# Designing an antibody Fv against E. coli YgeO

The target is the putative uncharacterized protein YgeO from Escherichia coli: MSGNIGANPINNWNLLPLICLLSGCHFYRERFAERGFFYKVPDVLRDYLSAIPLEINEKARYKPGIANYHNIITCGFSTLLPYIRQQPLAMQQRFNLLFPDFVDHIQSPLPLASTLLERITFYAKKNRDELDKISCKWCCD

The starting Fv, with its heavy (H:) and light (L:) chains each numbered sequentially: VH: EVQLVQSGAEVKKPGSSVKVSCKASGYSFEFEIIHWVRQAPGQGLEWIGEIFKYNDNTKYNQKFKDRATLTVDKSTSTAYMELSSLRSEDTAVYYCARRVPGFMGKLKEVWGQGTLVTVSS VL: DIQMTQSPSSVSASVGDRVTITCKASQSIVGRFAWYQQKPGKSPKLLIYKAGNLQSGVPSRFSDSGSGTDFTLTISSLQPEDFATYFCQQRTSSSVTFGGGTKVEIK

Here is the predicted structure of the unmutated complex.
């Protein structure tokens, strides 16, 4: 039974870009600790990573590349794919429009536990205003 | 700045194949989408397909799916479009274009000069 | 497939005129939309991507609007360098289609 309110795209439509960003950031934890990049990460993201640990199985399967916007979004979008593909086709098409156009070419899913997705969703709701400022700036840069 | 240089004009017989190249100079981005568009004499633009350099994922116009093949040689920053089973109606100027992330998140798109392919018996 | 019907096919206008070009989709578009300019003998040039996002170097006299099935490109004050053919483009998850083009001629 997958009626989790935090994972339902209809209930969280406007949060999907933030959920994608936060999900991708989990896989880049080691890269965020690197001196040159970590100083560029806003406090709210550092606090998020401290509050929500990554599951061991997911971390062991993924080897992050260079920490940048495109790689983080690619990773995060990949974690949403299993959920997106359970939706009607018309809704799947609309999900892509929330993201930069390169996501139209991302096909390989990356597993993420539904319990982690729920916690990410809750964090995104609680910190939406601060995360919206970061997401807009980071996307545009 | 990025420049796209395409291979020269070609004259082909019906039933043969053509392979048009598109080489970038200046720099190369992993997240480029290279798309191909053709324009028959006096006609509008027709999308052939595109390839995402990062993962080689392709999308084709259904009209060309069985005849077109898009590839990228990442070491030389050269994209290729191969069209097989040529017909006279394939006579057109073939363009490549690169779509890259621009400064401040804006999309940047650069076009090649075009390659005239003439198919005649 | 989504077809894009572009009108008018040509327009003759004076410098300073307001020019409006329309594209109508055969069905409602859930996708990305763009406008291109092509001058004689030249490759196409992207003007607007994702409605309202002017490309670098594109004058502010160019703007767009629309959603669903009806899309417009507006040139608020036509200049001599705006003589060109304009194409709309739609991009969905399954297809990419150009409109037939609108030739803008300066009187």
């Amino acid at each position: 039974m997958s009626g989790n309110i935090g994972a339902n795209p209809i209930n969280n439509w406007n949060l999907l870009p933030l959920i994608c960003l936060l999900s991708g950031c989990h896989f880049y934890r080691e890269r965020f600790a690197e001196r040159g990049f970590f100083y560029k990460v806003p406090d709210v993201l550092r606090d998020y990573l401290s509050a929500i640990p990554l599951e061991i199985n997911e971390k062991a399967r993924y080897k992050p590349g260079i920490a940048n916007y495109h790689n983080i979004i690619t990773c995060g979008f990949s974690t949403l794919l299993p959920y997106i593909r359970q939706q009607p086709l018309a809704m799947q098409q609309r999900f892509n429009l929330l993201f930069p156009d390169f996501v139209d070419h991302i096909q390989s899913p990356l597993p993420l536990a539904s319990t982690l997705l729920e916690r990410i969703t809750f964090y995104a709701k609680k910190n939406r205003d601060e995360l919206d400022k970061i997401s807009c700036k980071w996307c545009c840069d | 700045e990025v420049q796209l240089v395409q291979s020269g004009a070609e004259v082909k017989k019906p039933g043969s194949s053509v392979k048009v190249s598109c080489k970038a100079s200046g720099y190369s981005f992993e997240f480029e989408i290279i798309h191909w568009v053709r324009q028959a004499p006096g006609q509008g633009l027709e999308w052939i397909g595109e390839i995402f350099k990062y993962n080689d994922n392709t999308k084709y116009n259904q009209k060309f799916k069985d005849r077109a093949t898009l590839t990228v040689d990442k070491s030389t920053s050269t994209a290729y479009m191969e069209l097989s089973s040529l017909r006279s109606e394939d006579t057109a100027v073939y363009y490549c274009a690169r779509r890259v992330p621009g400064f401040m998140g804006k999309l940047k798109e650069v076009w090649g000069q075009g390659t005239l392919v003439t198919v005649s018996s | 497939d989504i077809q894009m019907t572009q009108s008018p096919s040509s327009v003759s206008a004076s410098v300073g005129d307001r020019v409006t070009i329309t594209c109508k989709a055969s069905q409602s578009i859930v996708g990305r939309f763009a406008w291109y300019q092509q001058k004689p003998g030249k490759s196409p040039k992207l003007l607007i991507y994702k409605a309202g996002n002017l490309q670098s170097g594109v004058p502010s006299r160019f703007s767009d609007s629309g959603s669903g099935t009806d899309f417009t490109l507006t040139i608020s004050s036509l200049q001599p360098e705006d003589f060109a053919t304009y194409f709309c483009q739609q991009r969905t998850s399954s297809s990419v289609t150009f409109g037939g083009g609108t030739k803008v001629e300066i009187k």

All structures and outcomes here are computed from a structural model, so they are plausible predictions that no measurement has verified.

Step 1. Think of H:Phe52Thr, in CDR-H2, as a predicted downgrade to binding from the starting design, our reference until something beats it. Neither version settles into a reliable position on the target, so contacts cannot explain the result. Trading a broad aromatic ring for a small polar side chain may remove useful packing surface.

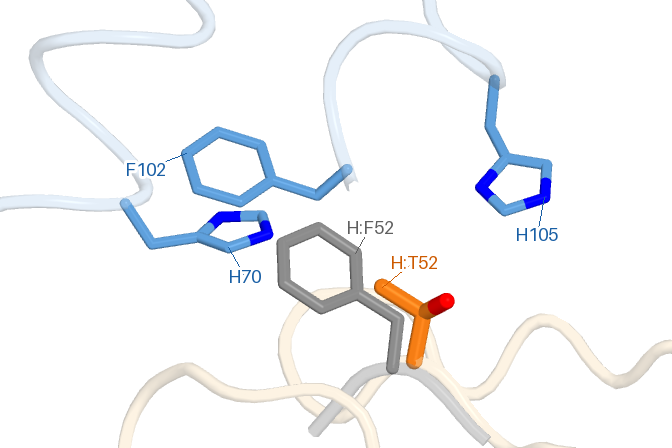
H:Phe52Thr near target His70, Phe102 and His105, with the earlier binder overlaid on the new pose, the old side chain in gray, the new one in orange and target residues in blue. These views use one predicted model apiece and draw its polar contacts as dashes; the text counts only contacts that most of the models share.

Step 2. According to the prediction, the H:Phe52Ser variant probably binds the target worse than the reference. Again there is no trustworthy pose to inspect. Serine and threonine are both small alcohols, which hints that this position prefers something larger or more hydrophobic. H:Phe52 stays.

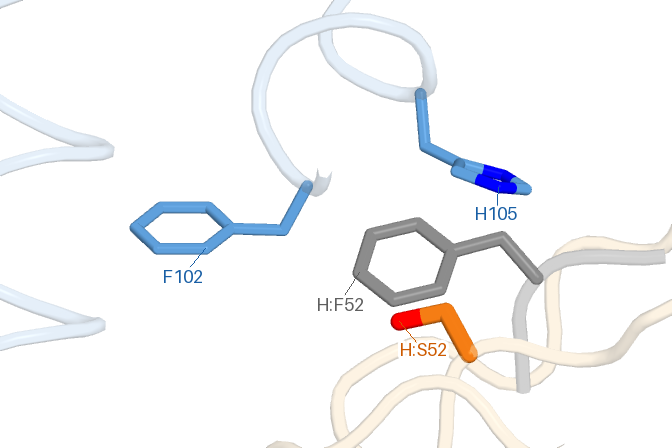
H:Phe52Ser with target Phe102 and His105.

Step 3. Of the two, the reference and the L:Arg32Lys variant, the better predicted binder is the variant, by a wide margin. The model now places the Fv on the target with some confidence. The new CDR-L1 lysine lies against target Leu97, hydrogen-bonds to the backbone of Phe99 and forms a salt bridge with Asp101. Arginine is also positive, so the difference may be shape: lysine's compact tip could fit where a wide, flat guanidinium group cannot. This variant becomes the reference.

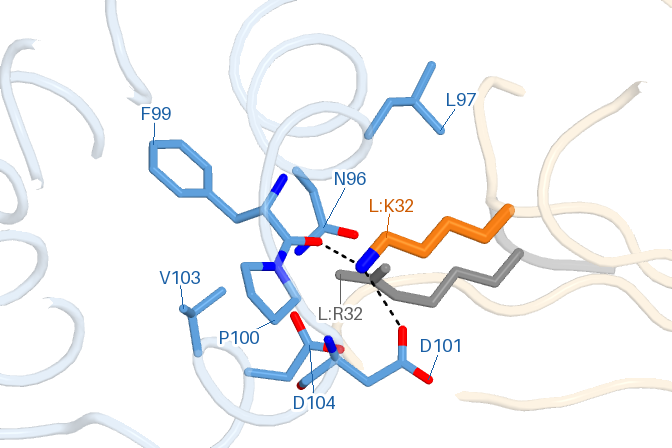
L:Arg32Lys among target residues including Leu97, Phe99, Asp101 and Asp104.

Step 4. With the reference as the baseline, H:Met104Phe leaves predicted affinity about where it was. In CDR-H3, the methionine rests against target Cys136, while the phenylalanine meets Cys139 instead. H:Pro101 also gains contact with target Asp101, and H:Phe103 with Tyr69 and Ile73, without a clear benefit. Either hydrophobic side chain seems acceptable here, and H:Met104 is retained.

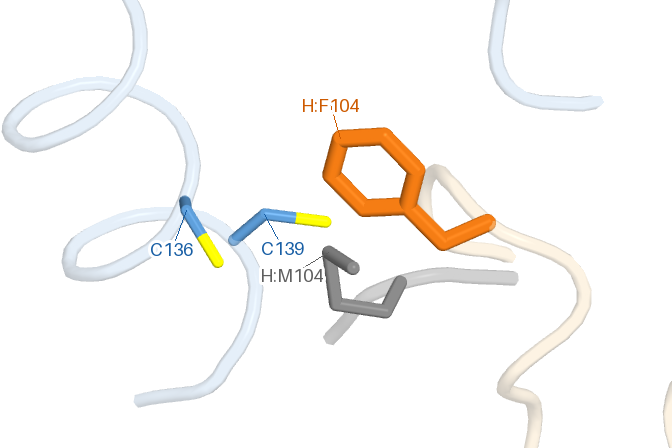
H:Met104Phe beside target Cys136 and Cys139.

Step 5. Think of H:Phe103Tyr, next door in CDR-H3, as an upgrade to modelled binding. The phenylalanine touches target Cys136 and Cys140, whereas the tyrosine lies along Ser135, Cys136 and Cys139. Its added hydroxyl makes the ring more polar, but no hydrogen bond to the target appears, and the shift in packing does not clearly explain the gain. The tyrosine is carried forward in the new reference.

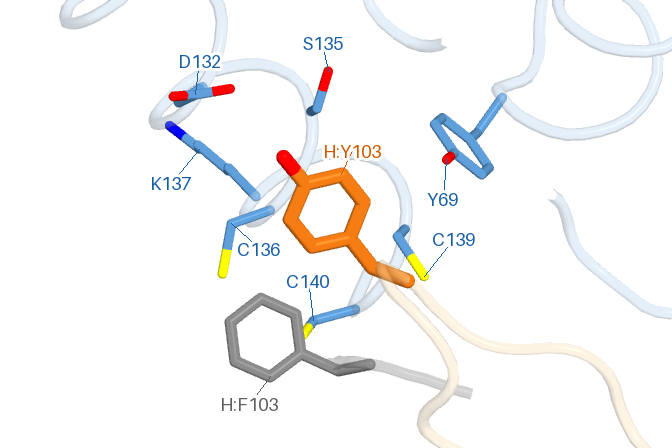
H:Phe103Tyr with nearby target residues, including Ser135, Cys136, Cys139 and Cys140.

Step 6. According to the prediction, the H:Tyr103Arg variant binds about as well as the reference. Arginine trades the tyrosine's contacts with target Ser135, Cys136 and Cys139 for Cys140. Elsewhere, H:Tyr54 settles against target Thr74 and L:Val30 leaves Leu97. An aromatic ring appears to be optional at this position, but the reference keeps its tyrosine.

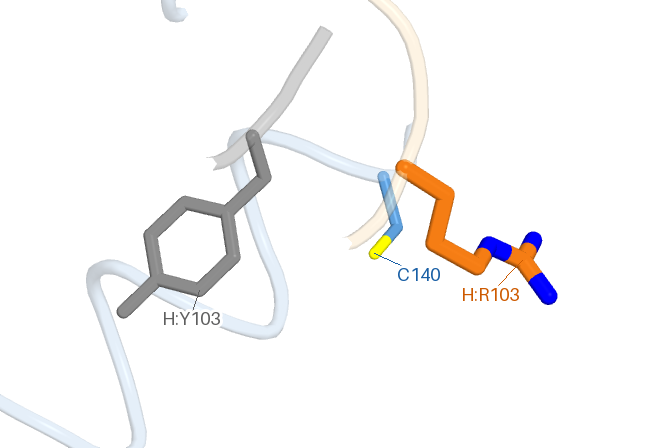
H:Tyr103Arg near target Cys140, with the earlier binder overlaid on the new pose.

Step 7. Between the reference and the L:Val30Tyr variant, neither is clearly the better predicted binder. The CDR-L1 valine sits against target Leu97; the larger tyrosine reaches Ala90 and Arg94, and its backbone hydrogen-bonds to Gln93. New packing also joins L:Lys32 to target Asp101, L:Lys50 to Leu97 and L:Ser93 to Asp104. However, L:Lys32 loses its hydrogen bond to the target's Phe99 backbone, H:Ile33 its packing with His105, and L:Arg91 its packing with Asp101. The gains and losses plausibly cancel, and valine stays.

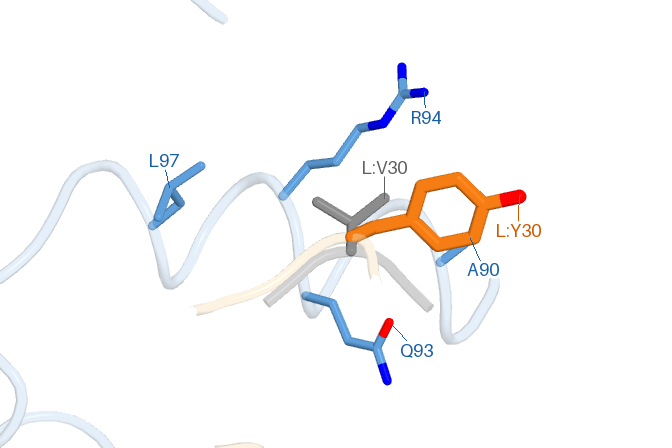
L:Val30Tyr with target Ala90, Gln93, Arg94 and Leu97.

Step 8. Relative to the reference, H:Arg99Ser sharply lowers computed affinity. The CDR-H3 arginine forms a salt bridge with target Asp101, while the short, neutral serine finds no lasting partner on the target. H:Tyr103 also loses target Cys136, and both L:Val30 and L:Lys32 come away from Leu97. Fresh contacts with target His70, Thr74 and Asn96 do not compensate. The salt bridge probably helps hold the wider interface in place, and the arginine is kept.

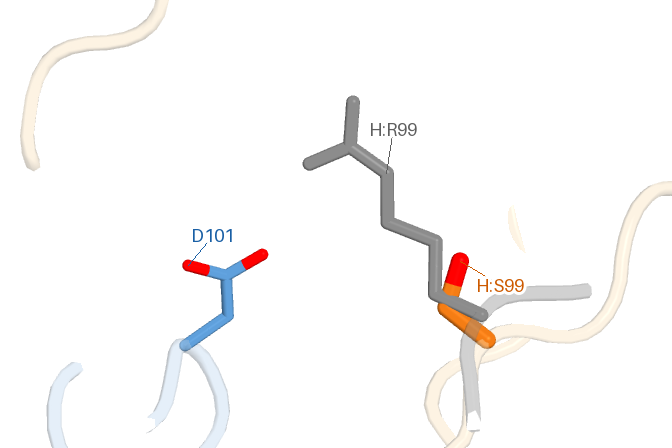
H:Arg99Ser and target Asp101.

Step 9. Think of H:Tyr103Leu as a roughly neutral substitution for predicted binding. Leucine only grazes target Cys140, where tyrosine covers Ser135, Cys136 and Cys139. L:Tyr49 gains contact with target Asp101, while H:Phe31 and H:Pro101 lose Phe102. With tyrosine, arginine and leucine all performing similarly, close packing on these cysteines is unlikely to explain tyrosine's advantage over phenylalanine. The reference is unchanged.

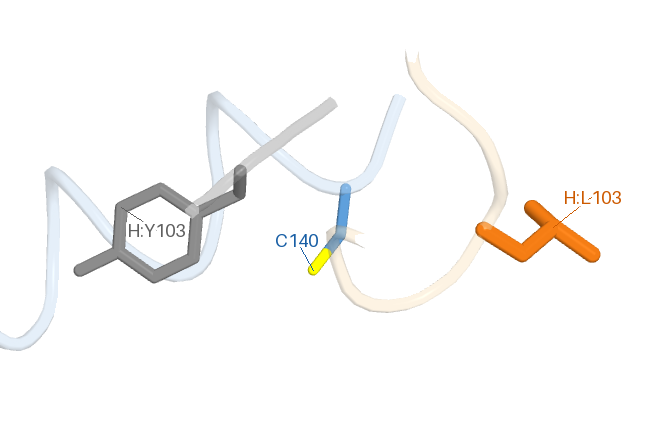
H:Tyr103Leu near target Cys140, with the earlier binder superimposed on the new pose.

Step 10. The prediction has the H:Tyr54Phe variant binding much like the reference. This CDR-H2 tyrosine only brushes target Asn71 and Thr74, and phenylalanine keeps just a faint contact with Asn71. H:Tyr103 gains a hydrogen bond to the backbone of target Asp132. The hydroxyl of H:Tyr54 seems to contribute little in such a loose contact, and the substitution is not adopted.

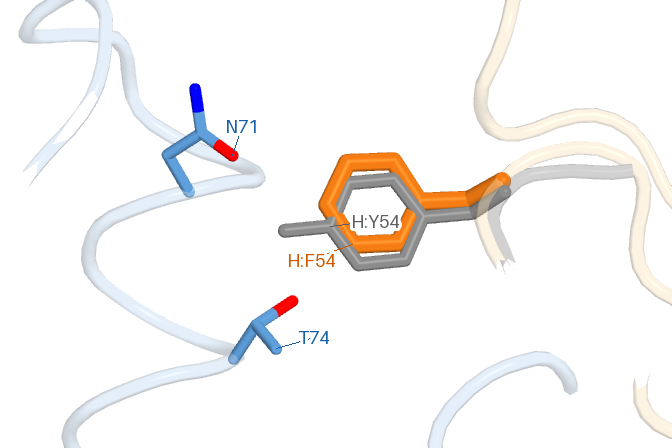
H:Tyr54Phe beside target Asn71 and Thr74.

Step 11. Of the reference and the H:Phe29Leu variant, the better modelled binder is the reference, by far. The CDR-H1 phenylalanine leans on target His70, and with leucine the model can no longer place the Fv reliably. Leucine is still hydrophobic, so the ring's size or flatness may be what matters, either for meeting the histidine or for supporting the loop's shape. H:Phe29 stays.

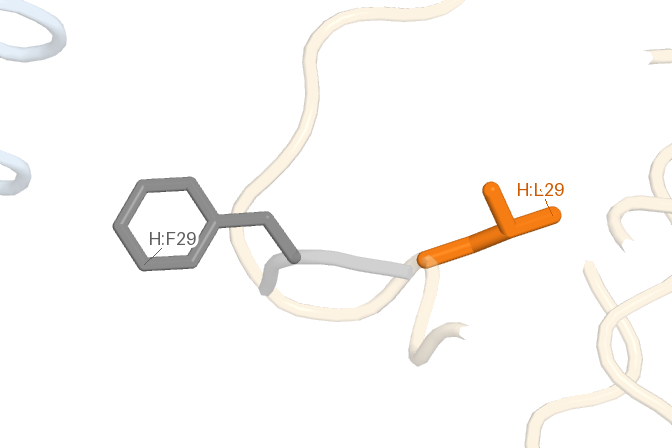
H:Phe29Leu, with the earlier binder overlaid on the new pose and no target residue near enough to draw.

Step 12. Taking the reference as the baseline, H:Asn57Ser slightly raises predicted affinity. In CDR-H2, both residues nestle against target His105 and hydrogen-bond to it through backbone and side chain. Elsewhere, H:Tyr103 loses contact with target Ser135. The contacts do not explain the small gain, though a shorter polar side chain might make the same bonds with less strain. The serine variant becomes the reference.

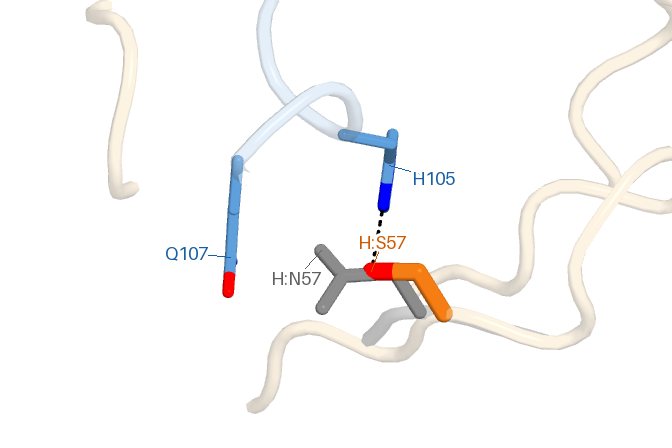
H:Asn57Ser with target His105 and Gln107.

Step 13. Think of H:Leu107Lys, in CDR-H3, as a downgrade to expected binding. The leucine has no persistent target contact, and the lysine merely skims target His70 and Cys139. H:Phe31 gains target Asn68 and L:Tyr49 gains Asp101, but H:Phe29 loses His70, H:Phe31 loses Phe102, and the salt bridge from H:Arg99 to Asp101 breaks. Leucine may support the loop from within, a role that a charged side chain would fill poorly. It is retained.

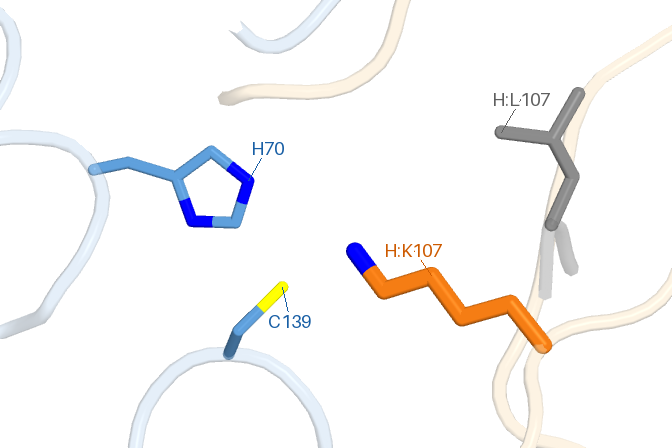
H:Leu107Lys near target His70 and Cys139, with the earlier binder superimposed on the new pose.

Step 14. According to the prediction, the H:Ile33Leu variant binds essentially no differently from the reference. Both CDR-H1 side chains fit against target Asp101, Phe102 and His105. H:Tyr54 picks up target Thr74, while L:Val30 lets go of Arg94. The two isomers offer similar hydrophobic bulk, which seems to matter more here than where they branch. Isoleucine stays.

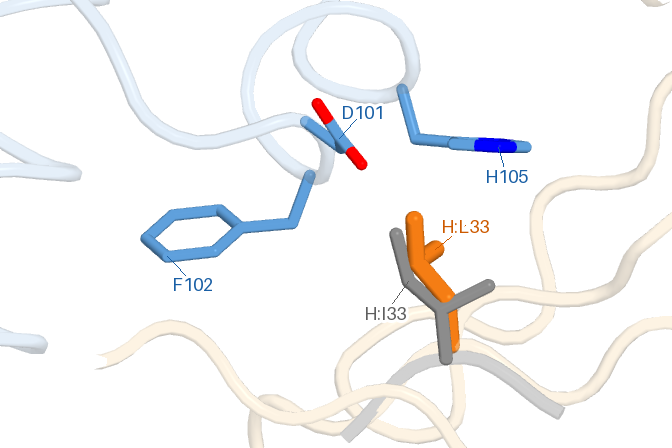
H:Ile33Leu with target Asp101, Phe102 and His105.

The best design overall carries L:Arg32Lys, H:Phe103Tyr and H:Asn57Ser. It is predicted to bind far better than the starting Fv, with moderate confidence in the modelled interface.

Its sequence is: VH: EVQLVQSGAEVKKPGSSVKVSCKASGYSFEFEIIHWVRQAPGQGLEWIGEIFKYNDSTKYNQKFKDRATLTVDKSTSTAYMELSSLRSEDTAVYYCARRVPGYMGKLKEVWGQGTLVTVSS VL: DIQMTQSPSSVSASVGDRVTITCKASQSIVGKFAWYQQKPGKSPKLLIYKAGNLQSGVPSRFSDSGSGTDFTLTISSLQPEDFATYFCQQRTSSSVTFGGGTKVEIK

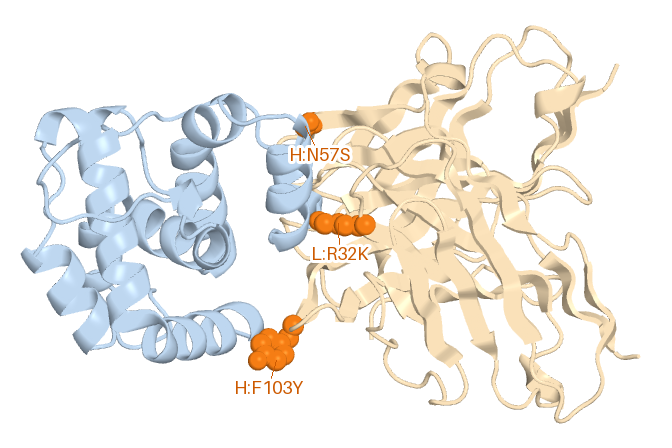
The whole final complex, with the target in pale blue, the binder in pale orange and the side chains from L:Arg32Lys, H:Phe103Tyr and H:Asn57Ser as orange spheres.

What does YgeO want from a binder? The predictions favor well-placed positive charge around target Asp101 and Asp104. H:Arg99 and L:Lys32 form salt bridges with the first, and the untested L:Arg91 with both. Charge alone is not enough, since lysine does far better than arginine at L:32.

They also favor aromatic and hydrophobic surface against target His70, Phe102 and His105. That means phenylalanine at H:29 and H:52, and isoleucine or leucine at H:33, with the untested H:Phe31 alongside. Target His105 also takes hydrogen bonds from CDR-H2, where serine has a slight edge over asparagine at H:57. There is more freedom at H:54, H:104 and L:30, and at H:103, where tyrosine beats phenylalanine but arginine and leucine do about as well as tyrosine.

The model argues against serine at H:99, small polar residues at H:52 and even the modest change to leucine at H:29. It also disfavors lysine at H:107, where a leucine with no stable target contact of its own appears to support the residues that carry the interface.